# Fitting a nanobody to a helix, a strand and a loop

How can a binder grip a surface where a few greasy side chains lie among carboxylates, amides and exposed backbone? Covering hydrocarbon is favorable, but polar groups stripped of water need new partners. This site on a transcriptional regulator poses that problem to a nanobody of 126 residues.

Target sequence: MEKQEIKDLLEIIDQQVSSSILGGMHEKYDELEQLGYIEIHKGAVQHSASLTAAGLAHLEELRHHSV

Starting nanobody: QVQLVESGGGLVQAGGSLRLSCAASGRTSRILLVGWFRQAPGKEREIVGAILWATGASYYADSVRGRVTISRDYAQNTVYLQMNSLKPEDTAVYYCAAIVLRRERPSSGEIKFDYWGQGTQVTVSS

Co-folded model of the target and the binder:
């Protein structure tokens, strides 16, 4: 996954703190979880996601390099 | 601050194709993602797919995978939904919606689209 895609997905998760179910995005969210950037919270109907400390730190790093 | 207008809906026969457009105006530089949704009569609104604005990376619901393509024209601030092999079950009002970069978190914590178009009707005859 490219840096710009990671940044945009982490921005969305950070500002909305919600489920990954956007038309098959689950594969990309699984990749972010494997990288340690997000935690997936399984719900009965929908899953949700939140940034880990490592995910937030990585997002801040990406924000600084995106000037 | 972002306005979205769908176009391209209409009547099409089963097996046919249709391209919908979503023209964005206003503060479009803040758009992170554009999604396409549909709502059939008597049913809940459902996602069709989405596209990340900066990269063009696109994502699709399983129900339409392989039959639709989402693309964008960055210069014209327009997102397209190309639908092929249309079925009567695809009959719905189609909406585009945008997630924009904010300075503040939404209070609910659910994924919320910030701006919505008015919708365009697609009718697939058998």
């Amino acid at each position: 996954m490219e840096k710009q895609e990671i940044k945009d997905l982490l921005e969305i998760i950070d500002q909305q703190v919600s489920s990954s179910i956007l038309g098959g995005m689950h594969e990309k969210y699984d990749e972010l979880e494997q990288l340690g950037y997000i935690e997936i919270h399984k719900g009965a109907v929908q899953h949700s996601a939140s940034l880990t400390a490592a995910g937030l730190a990585h997002l801040e790093e990406l924000r600084h390099h995106s000037v | 601050q972002v306005q979205l207008v769908e176009s391209g809906g209409g009547l099409v026969q089963a097996g046919g194709s249709l391209r919908l457009s979503c023209a964005a105006s206003g503060r479009t530089s803040r758009i992170l993602l554009v999604g396409w949704f549909r709502q059939a009569p008597g049913k809940e609104r459902e996602i069709v797919g989405a596209i990340l604005w900066a990269t063009g990376a696109s994502y699709y619901a399983d129900s339409v995978r392989g039959r639709v393509t989402i693309s964008r024209d960055y210069a014209q601030n327009t997102v397209y939904l190309q639908m092929n092999s249309l079925k009567p079950e695809d009959t719905a009002v189609y909406y585009c919606a945008a997630i924009v970069l904010r300075r503040e978190r939404p209070s609910s914590g659910e994924i919320k689209f910030d701006y919505w178009g008015q919708g365009t009707q697609v009718t697939v005859s058998s």

All structures and binding outcomes here are computed predictions, and none comes from an assay. Numbering runs sequentially along each chain and follows no antibody scheme. Target residues are labeled as such; the others belong to the nanobody, whose binding loops are CDR1, CDR2 and CDR3. Each step alters the incumbent, the best design so far, and its substitutions are discarded unless the variant takes over.

## CDR1 and CDR3 along the helix and strand

In CDR1, Leu32 rests on target Ile12, while Asp114 in CDR3 grazes target Gln16. Should we expect p.Leu32Phe/p.Asp114Met to leave binding intact, or change it?

Predicted binding changes greatly for the worse. No reliable pose emerges, so contacts cannot explain the loss, and neither substitution can be singled out.

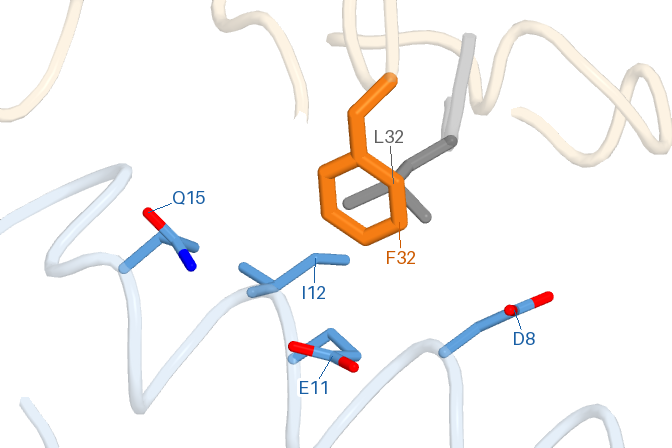
The p.Leu32Phe site, with the old side chain gray, the new one orange, and target Asp8, Glu11, Ile12 and Gln15 blue. In every panel, a dashed line is a polar contact in that particular model; the description keeps to bonds found in a majority of the models.

Leu101 in CDR3 brushes target Glu11 and Gln15. Does the p.Leu101His variant gain or lose predicted affinity?

Neither; predicted affinity is about the same. His101 just reaches target Gln15, and Ile111 loses contact with target Ser18. The leucine probably contributes little.

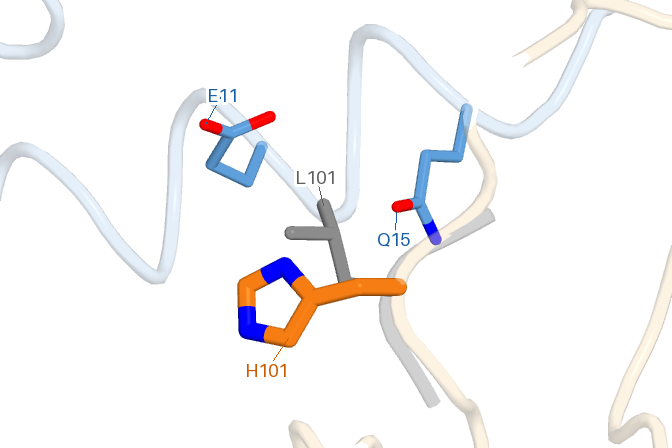
The p.Leu101His site beside target Glu11 and Gln15.

Pro106 in CDR3 lies against target Gln15 and Gln16. How does modelled binding shift, if at all, with p.Pro106Tyr?

It shifts sharply upward in the model, and this variant becomes the incumbent. Tyr106 keeps both contacts, hydrogen-bonds to target Gln16, and pairs its backbone with those of target Gln15 and Val17. Further along, Gly109 and Ile111 gain hydrogen bonds to target Ser20. Proline has no backbone NH to donate, so replacing it plausibly lets CDR3 pair with the target strand.

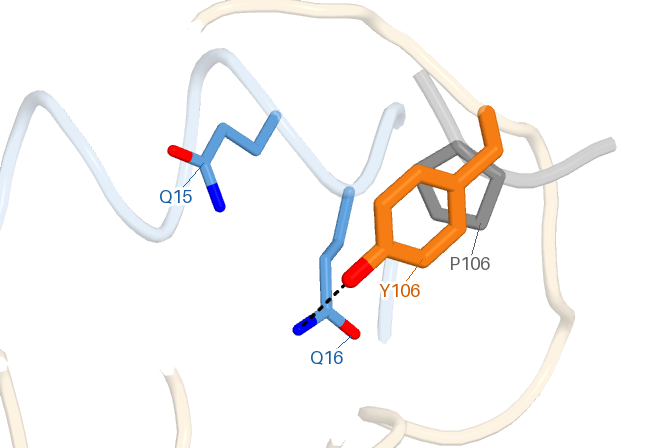
The p.Pro106Tyr site beside target Gln15 and Gln16.

Leu33 in CDR1 also covers target Ile12. Should we expect p.Leu33Ser to preserve binding or alter it?

Expect much weaker binding. Ser33 hardly reaches target Ile12, and Ile111 loses its hydrogen bond to target Ser20. A small polar side chain probably leaves this hydrophobic spot poorly covered.

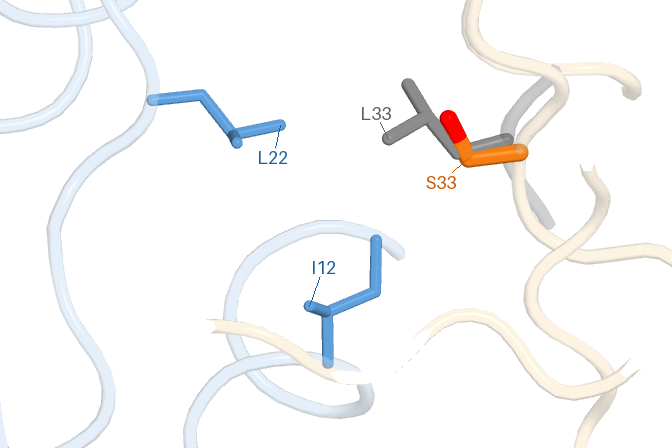
The p.Leu33Ser site with target Ile12 and Leu22.

## CDR2 and the middle of CDR3

Tyr59 in CDR2 hydrogen-bonds to target Glu5 and leans on target Met25 and Lys28. Is p.Tyr59Asp predicted to gain or lose affinity?

It loses a great deal of predicted affinity. Asp59 contacts target Gly24 and Met25 and bonds to the backbone of target Glu27, but sits near that residue's negative charge. Repulsion and the loss of tyrosine's ring and hydroxyl likely outweigh the gains, which include a salt bridge from Arg65 to target Glu27.

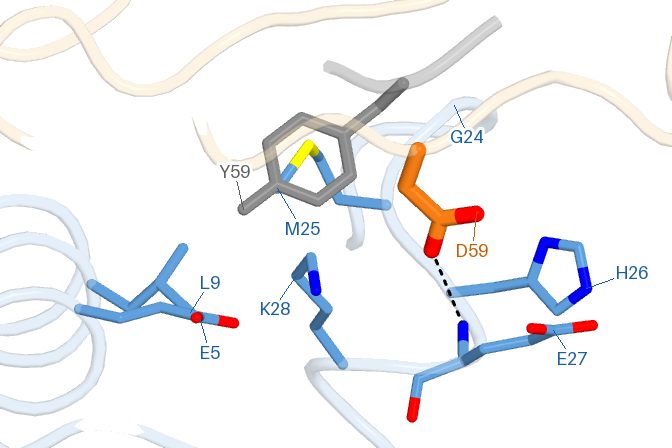
The p.Tyr59Asp site with target Glu5, Gly24, Met25, Glu27 and Lys28.

Leu52 in CDR2 nestles against target Glu5, Asp8 and Leu9. Arg105 in CDR3 forms a salt bridge with target Asp14 and touches target Val17. Which way, if any, does computed binding move with p.Leu52Lys/p.Arg105Asn?

Computed binding falls steeply, and no pose can be trusted. Burying lysine's charge or removing the salt bridge could each be costly, but this step cannot separate them.

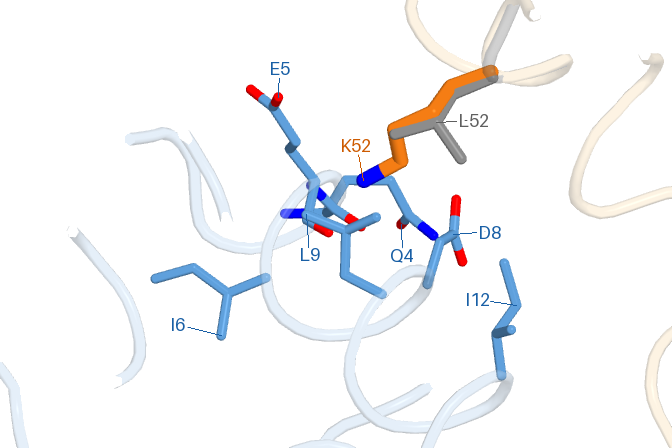
The p.Leu52Lys site, overlaid on the earlier design's pose, near target Glu5, Asp8 and Leu9.

Arg103 in CDR3 forms a salt bridge with target Glu11 and a backbone hydrogen bond with target Gln15, while lying near the positive target Lys7 and Arg63. Tyr106 engages target Gln15 through Val17. Should we expect p.Arg103Asn/p.Tyr106Thr to leave binding as it is?

No, predicted binding is far worse. Asn103 has no lasting contact, and Thr106 keeps only the backbone pairing with target Gln15. The lost salt bridge, the reduced pairing, or both may be responsible.

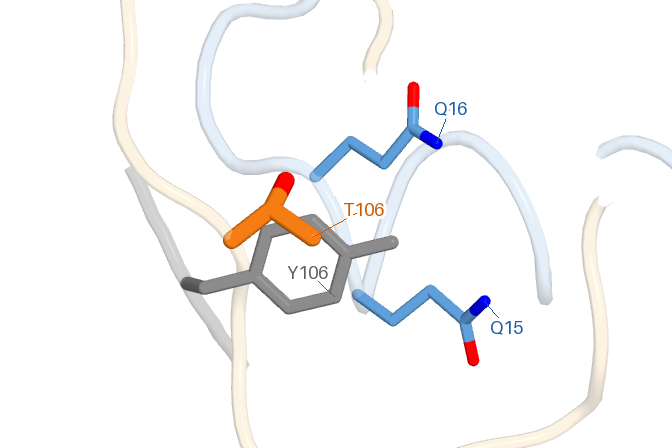
The p.Tyr106Thr site beside target Gln15 and Gln16.

Ala57 in CDR2 touches target Glu5, and Tyr106 both contacts and hydrogen-bonds to target Gln16. Does p.Ala57Val/p.Tyr106Gln raise or lower predicted affinity?

Neither; the prediction hardly changes. Val57 still touches target Glu5. Gln106 lets go of target Gln16 but retains both backbone pairings, suggesting that the main chain matters more here than the ring.

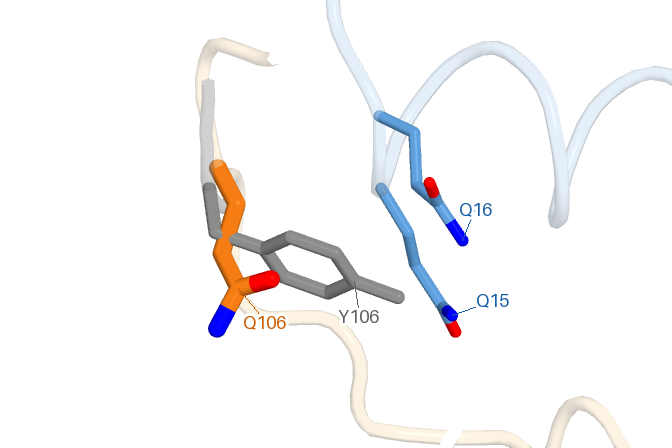
The p.Tyr106Gln site beside target Gln15 and Gln16.

Glu104 in CDR3 only skims target Gln15. How does modelled binding respond, if at all, to p.Glu104Met?

Modelled binding shifts downward. Met104 makes no stable contact, and although Ile111 gains some packing, hydrogen bonds from Ile111 to target Ser20 and from Lys112 to target Gln16 disappear. The glutamate may help indirectly by supporting the loop's shape.

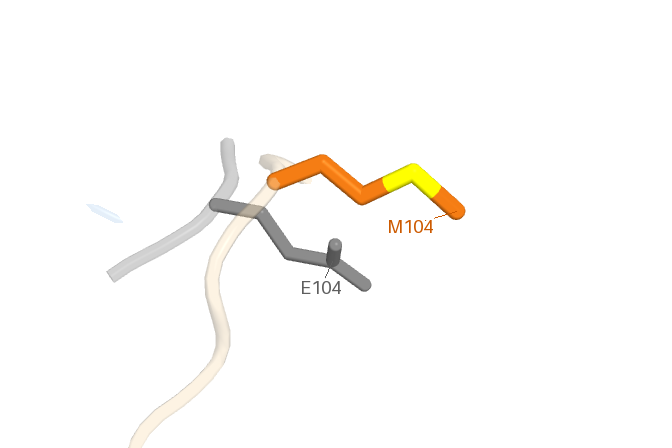
The p.Glu104Met site, with no target residue close enough to draw.

Ala50 in CDR2 sits just within reach of target Leu22. Should we expect p.Ala50Tyr to leave binding intact, or change it?

Expect a change for the worse. Tyr50 meets target Leu22 and Met25 and bonds to the backbone of target Gly23, but framework Ile47 loses its contact with target Leu22. The ring may displace packing that is worth more than it adds.

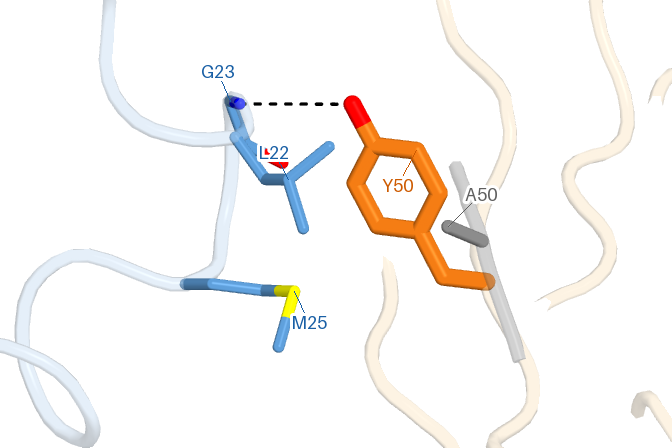
The p.Ala50Tyr site with target Leu22, Gly23 and Met25.

Leu52 lies on target Glu5, Asp8 and Leu9, and Arg105 pairs with target Asp14. Does the p.Leu52Met/p.Arg105Lys variant gain or lose computed affinity?

It loses computed affinity. Met52 no longer reaches target Glu5, while Lys105 keeps the salt bridge but trades target Val17 for target Gln15. Since hydrophobicity and charge are preserved, shape probably matters at one or both positions.

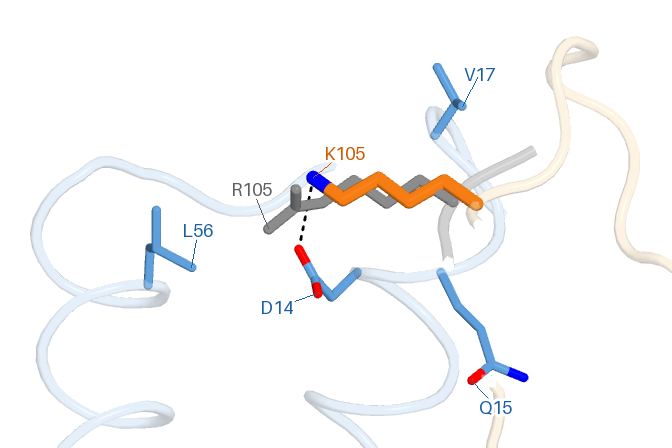
The p.Arg105Lys site with target Asp14, Gln15, Val17 and Leu56.

## The first target helix and the strand edge

Thr55 in CDR2 contacts target Gln4, and Ser108 in CDR3 lightly touches target Val17, Ser18 and Ser19. How does predicted binding shift, if at all, with p.Thr55Ala/p.Ser108Gly?

Predicted binding shifts upward, and both substitutions join Tyr106 in the incumbent. Ala55 contacts target Gln4 and Glu5 and makes a backbone hydrogen bond to target Asp8. Gly108 pairs with the backbone of target Val17. Either smaller residue might allow a closer approach, but this step alone cannot assign credit.

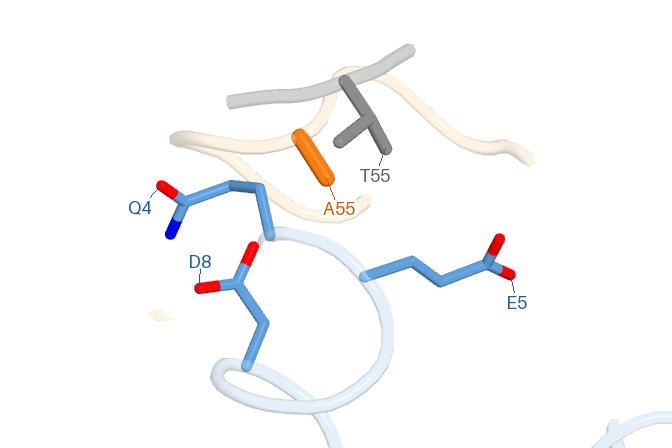
The p.Thr55Ala site with target Gln4, Glu5 and Asp8.

Gly108 now bonds to the backbone of target Val17. Should we expect the reversal, p.Gly108Ser, to change binding?

Predicted binding stays essentially intact, and the incumbent keeps Gly108. Ser108 gives up the bond and resumes its light contacts. The preceding gain therefore seems to come mainly from Ala55, perhaps because it fits closer to the helix.

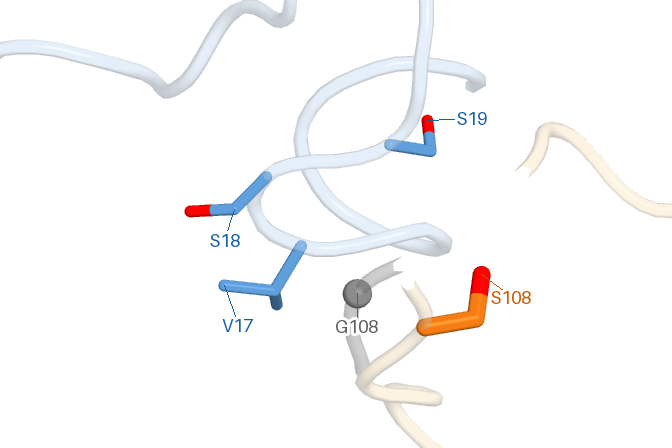
The p.Gly108Ser site along target Val17, Ser18 and Ser19.

Leu52 contacts target Leu9 and the acidic target Glu5 and Asp8, while Ser107 in CDR3 grazes target Val17. Does p.Leu52Glu/p.Ser107Ile gain or lose affinity in the model?

It loses modelled affinity. Glu52 brings negative charge close to both carboxylates, and Ala55 loses its bond to target Asp8. Ile107 remains peripheral, so repulsion at position 52 is the likelier cause, though it is not isolated.

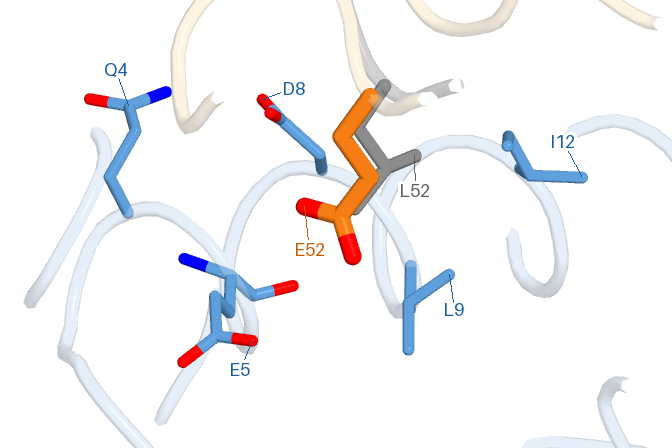
The p.Leu52Glu site with target Glu5, Asp8 and Leu9.

Leu33 sits on target Ile12, whereas Asp114 has no steady partner in the incumbent. Where, if anywhere, does p.Leu33Phe/p.Asp114Glu move predicted binding?

The prediction moves downward. Phe33 keeps target Ile12 and adds target Met25, while Glu114 stays unengaged. Ile47 loses target Gly23, and Gly108 its bond to target Val17. The larger ring may nudge the binder out of position, although an effect of Glu114 cannot be excluded.

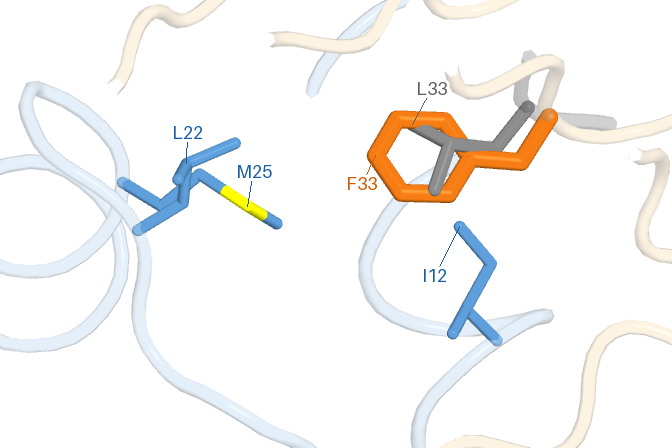
The p.Leu33Phe site with target Ile12, Leu22 and Met25.

Ala54 in CDR2 touches target Gln4, and Tyr106 lies over target Gln16 while pairing with its neighbors. Should we expect p.Ala54Leu/p.Tyr106Thr to preserve binding or alter it?

Expect roughly the same binding. Leu54 still touches target Gln4, and Thr106 keeps the backbone bonds to target Gln15 and Val17. This supports a main-chain role for position 106 and casts suspicion on p.Arg103Asn in the earlier threonine variant, though the backgrounds differ.

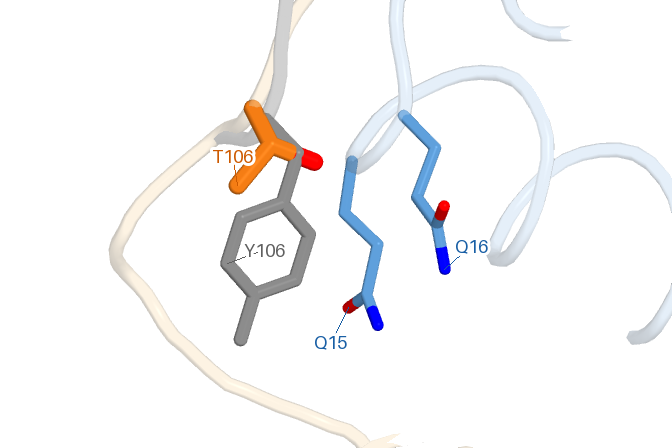
The p.Tyr106Thr site next to target Gln15 and Gln16.

Leu52 covers target Glu5, Asp8 and Leu9, and Tyr106 runs alongside target Gln15 through Val17. Is p.Leu52Lys/p.Tyr106Phe predicted to gain or lose affinity?

Predicted affinity drops heavily, with no dependable pose to inspect. Position 106 appears fairly tolerant and both Lys52 variants lack a clear pose, so lysine is the stronger suspect. Acidic neighbors may not compensate for placing a charge against target Leu9.

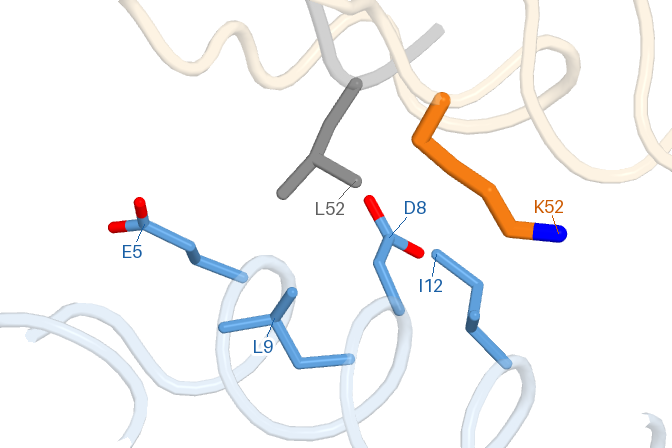
The p.Leu52Lys site with target Glu5, Asp8, Leu9 and Ile12.

## Aromatic contacts near target Leu22 and Met25

Tyr59 spans target Glu5, Met25 and Lys28, while Leu101 skims target Glu11 and Gln15. How does computed binding shift, if at all, with p.Tyr59Trp/p.Leu101Ile?

Computed binding shifts far downward. Trp59 contacts target Gly24 and Met25 but loses target Lys28 and the hydrogen bond to target Glu5. Ile101 only brushes target Gln15. Since position 101 tolerates histidine, losing the tyrosine is the more probable cause.

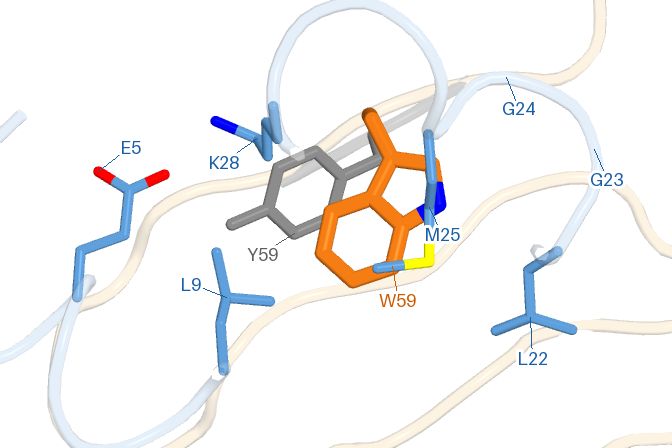
The p.Tyr59Trp site with target Glu5, Gly24, Met25 and Lys28.

Leu32 rests against target Glu11 and Ile12, and Phe113 in CDR3 against target Leu22. Should we expect p.Leu32Ala/p.Phe113Tyr to leave binding intact, or change it?

Predicted binding changes for the worse. Ala32 retains only target Ile12, while target Leu22 is scarcely reached by Tyr113 and loses Ile47. Thinner packing at either site could account for the decline.

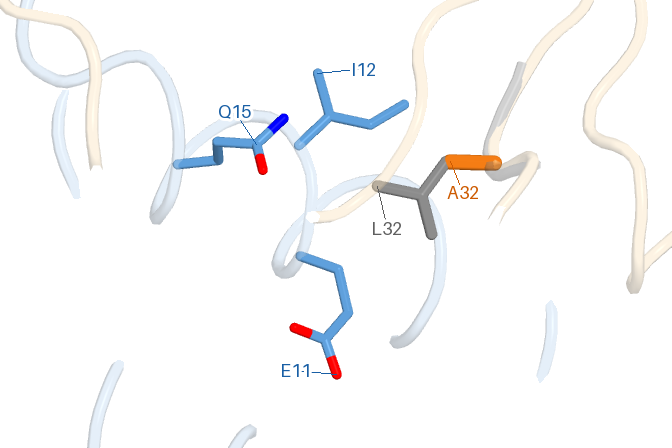
The p.Leu32Ala site with target Glu11, Ile12 and Gln15.

## The whole interface

The best design overall carries p.Thr55Ala/p.Pro106Tyr/p.Ser108Gly. Its predicted binding is far better than that of the starting nanobody, and its interface is modelled with confidence.

Final nanobody: QVQLVESGGGLVQAGGSLRLSCAASGRTSRILLVGWFRQAPGKEREIVGAILWAAGASYYADSVRGRVTISRDYAQNTVYLQMNSLKPEDTAVYYCAAIVLRRERYSGGEIKFDYWGQGTQVTVSS

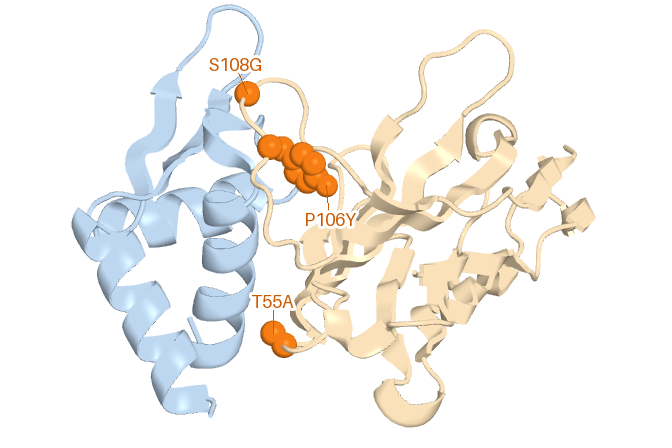
The final complex, with the target pale blue, the binder pale orange, and side chains that differ from the start as orange spheres.

What does this target want from a binder? The predictions favor a CDR3 backbone that hydrogen-bonds along the target from Gln15 to Ser20. Position 106 appears to need a free backbone NH, which tyrosine, glutamine and threonine all supply. Nearby, the favored designs keep Arg105 against target Asp14, along with Arg103 and Glu104.

On the first helix, the predictions favor leucines at 32 and 33 over target Ile12, leucine at 52 over target Leu9, and a small alanine at 55. Tyr59 offers both a ring for target Met25 and Lys28 and a hydroxyl for target Glu5, while hydrophobic Ile47 and Phe113 cover target Leu22.

The predictions argue against proline at 106, serine at 33, a bulky ring at 50 and replacing Tyr59. They also disfavor either charge at 52, although that lesson, like those for positions 32, 103, 105 and 113, rests on paired substitutions.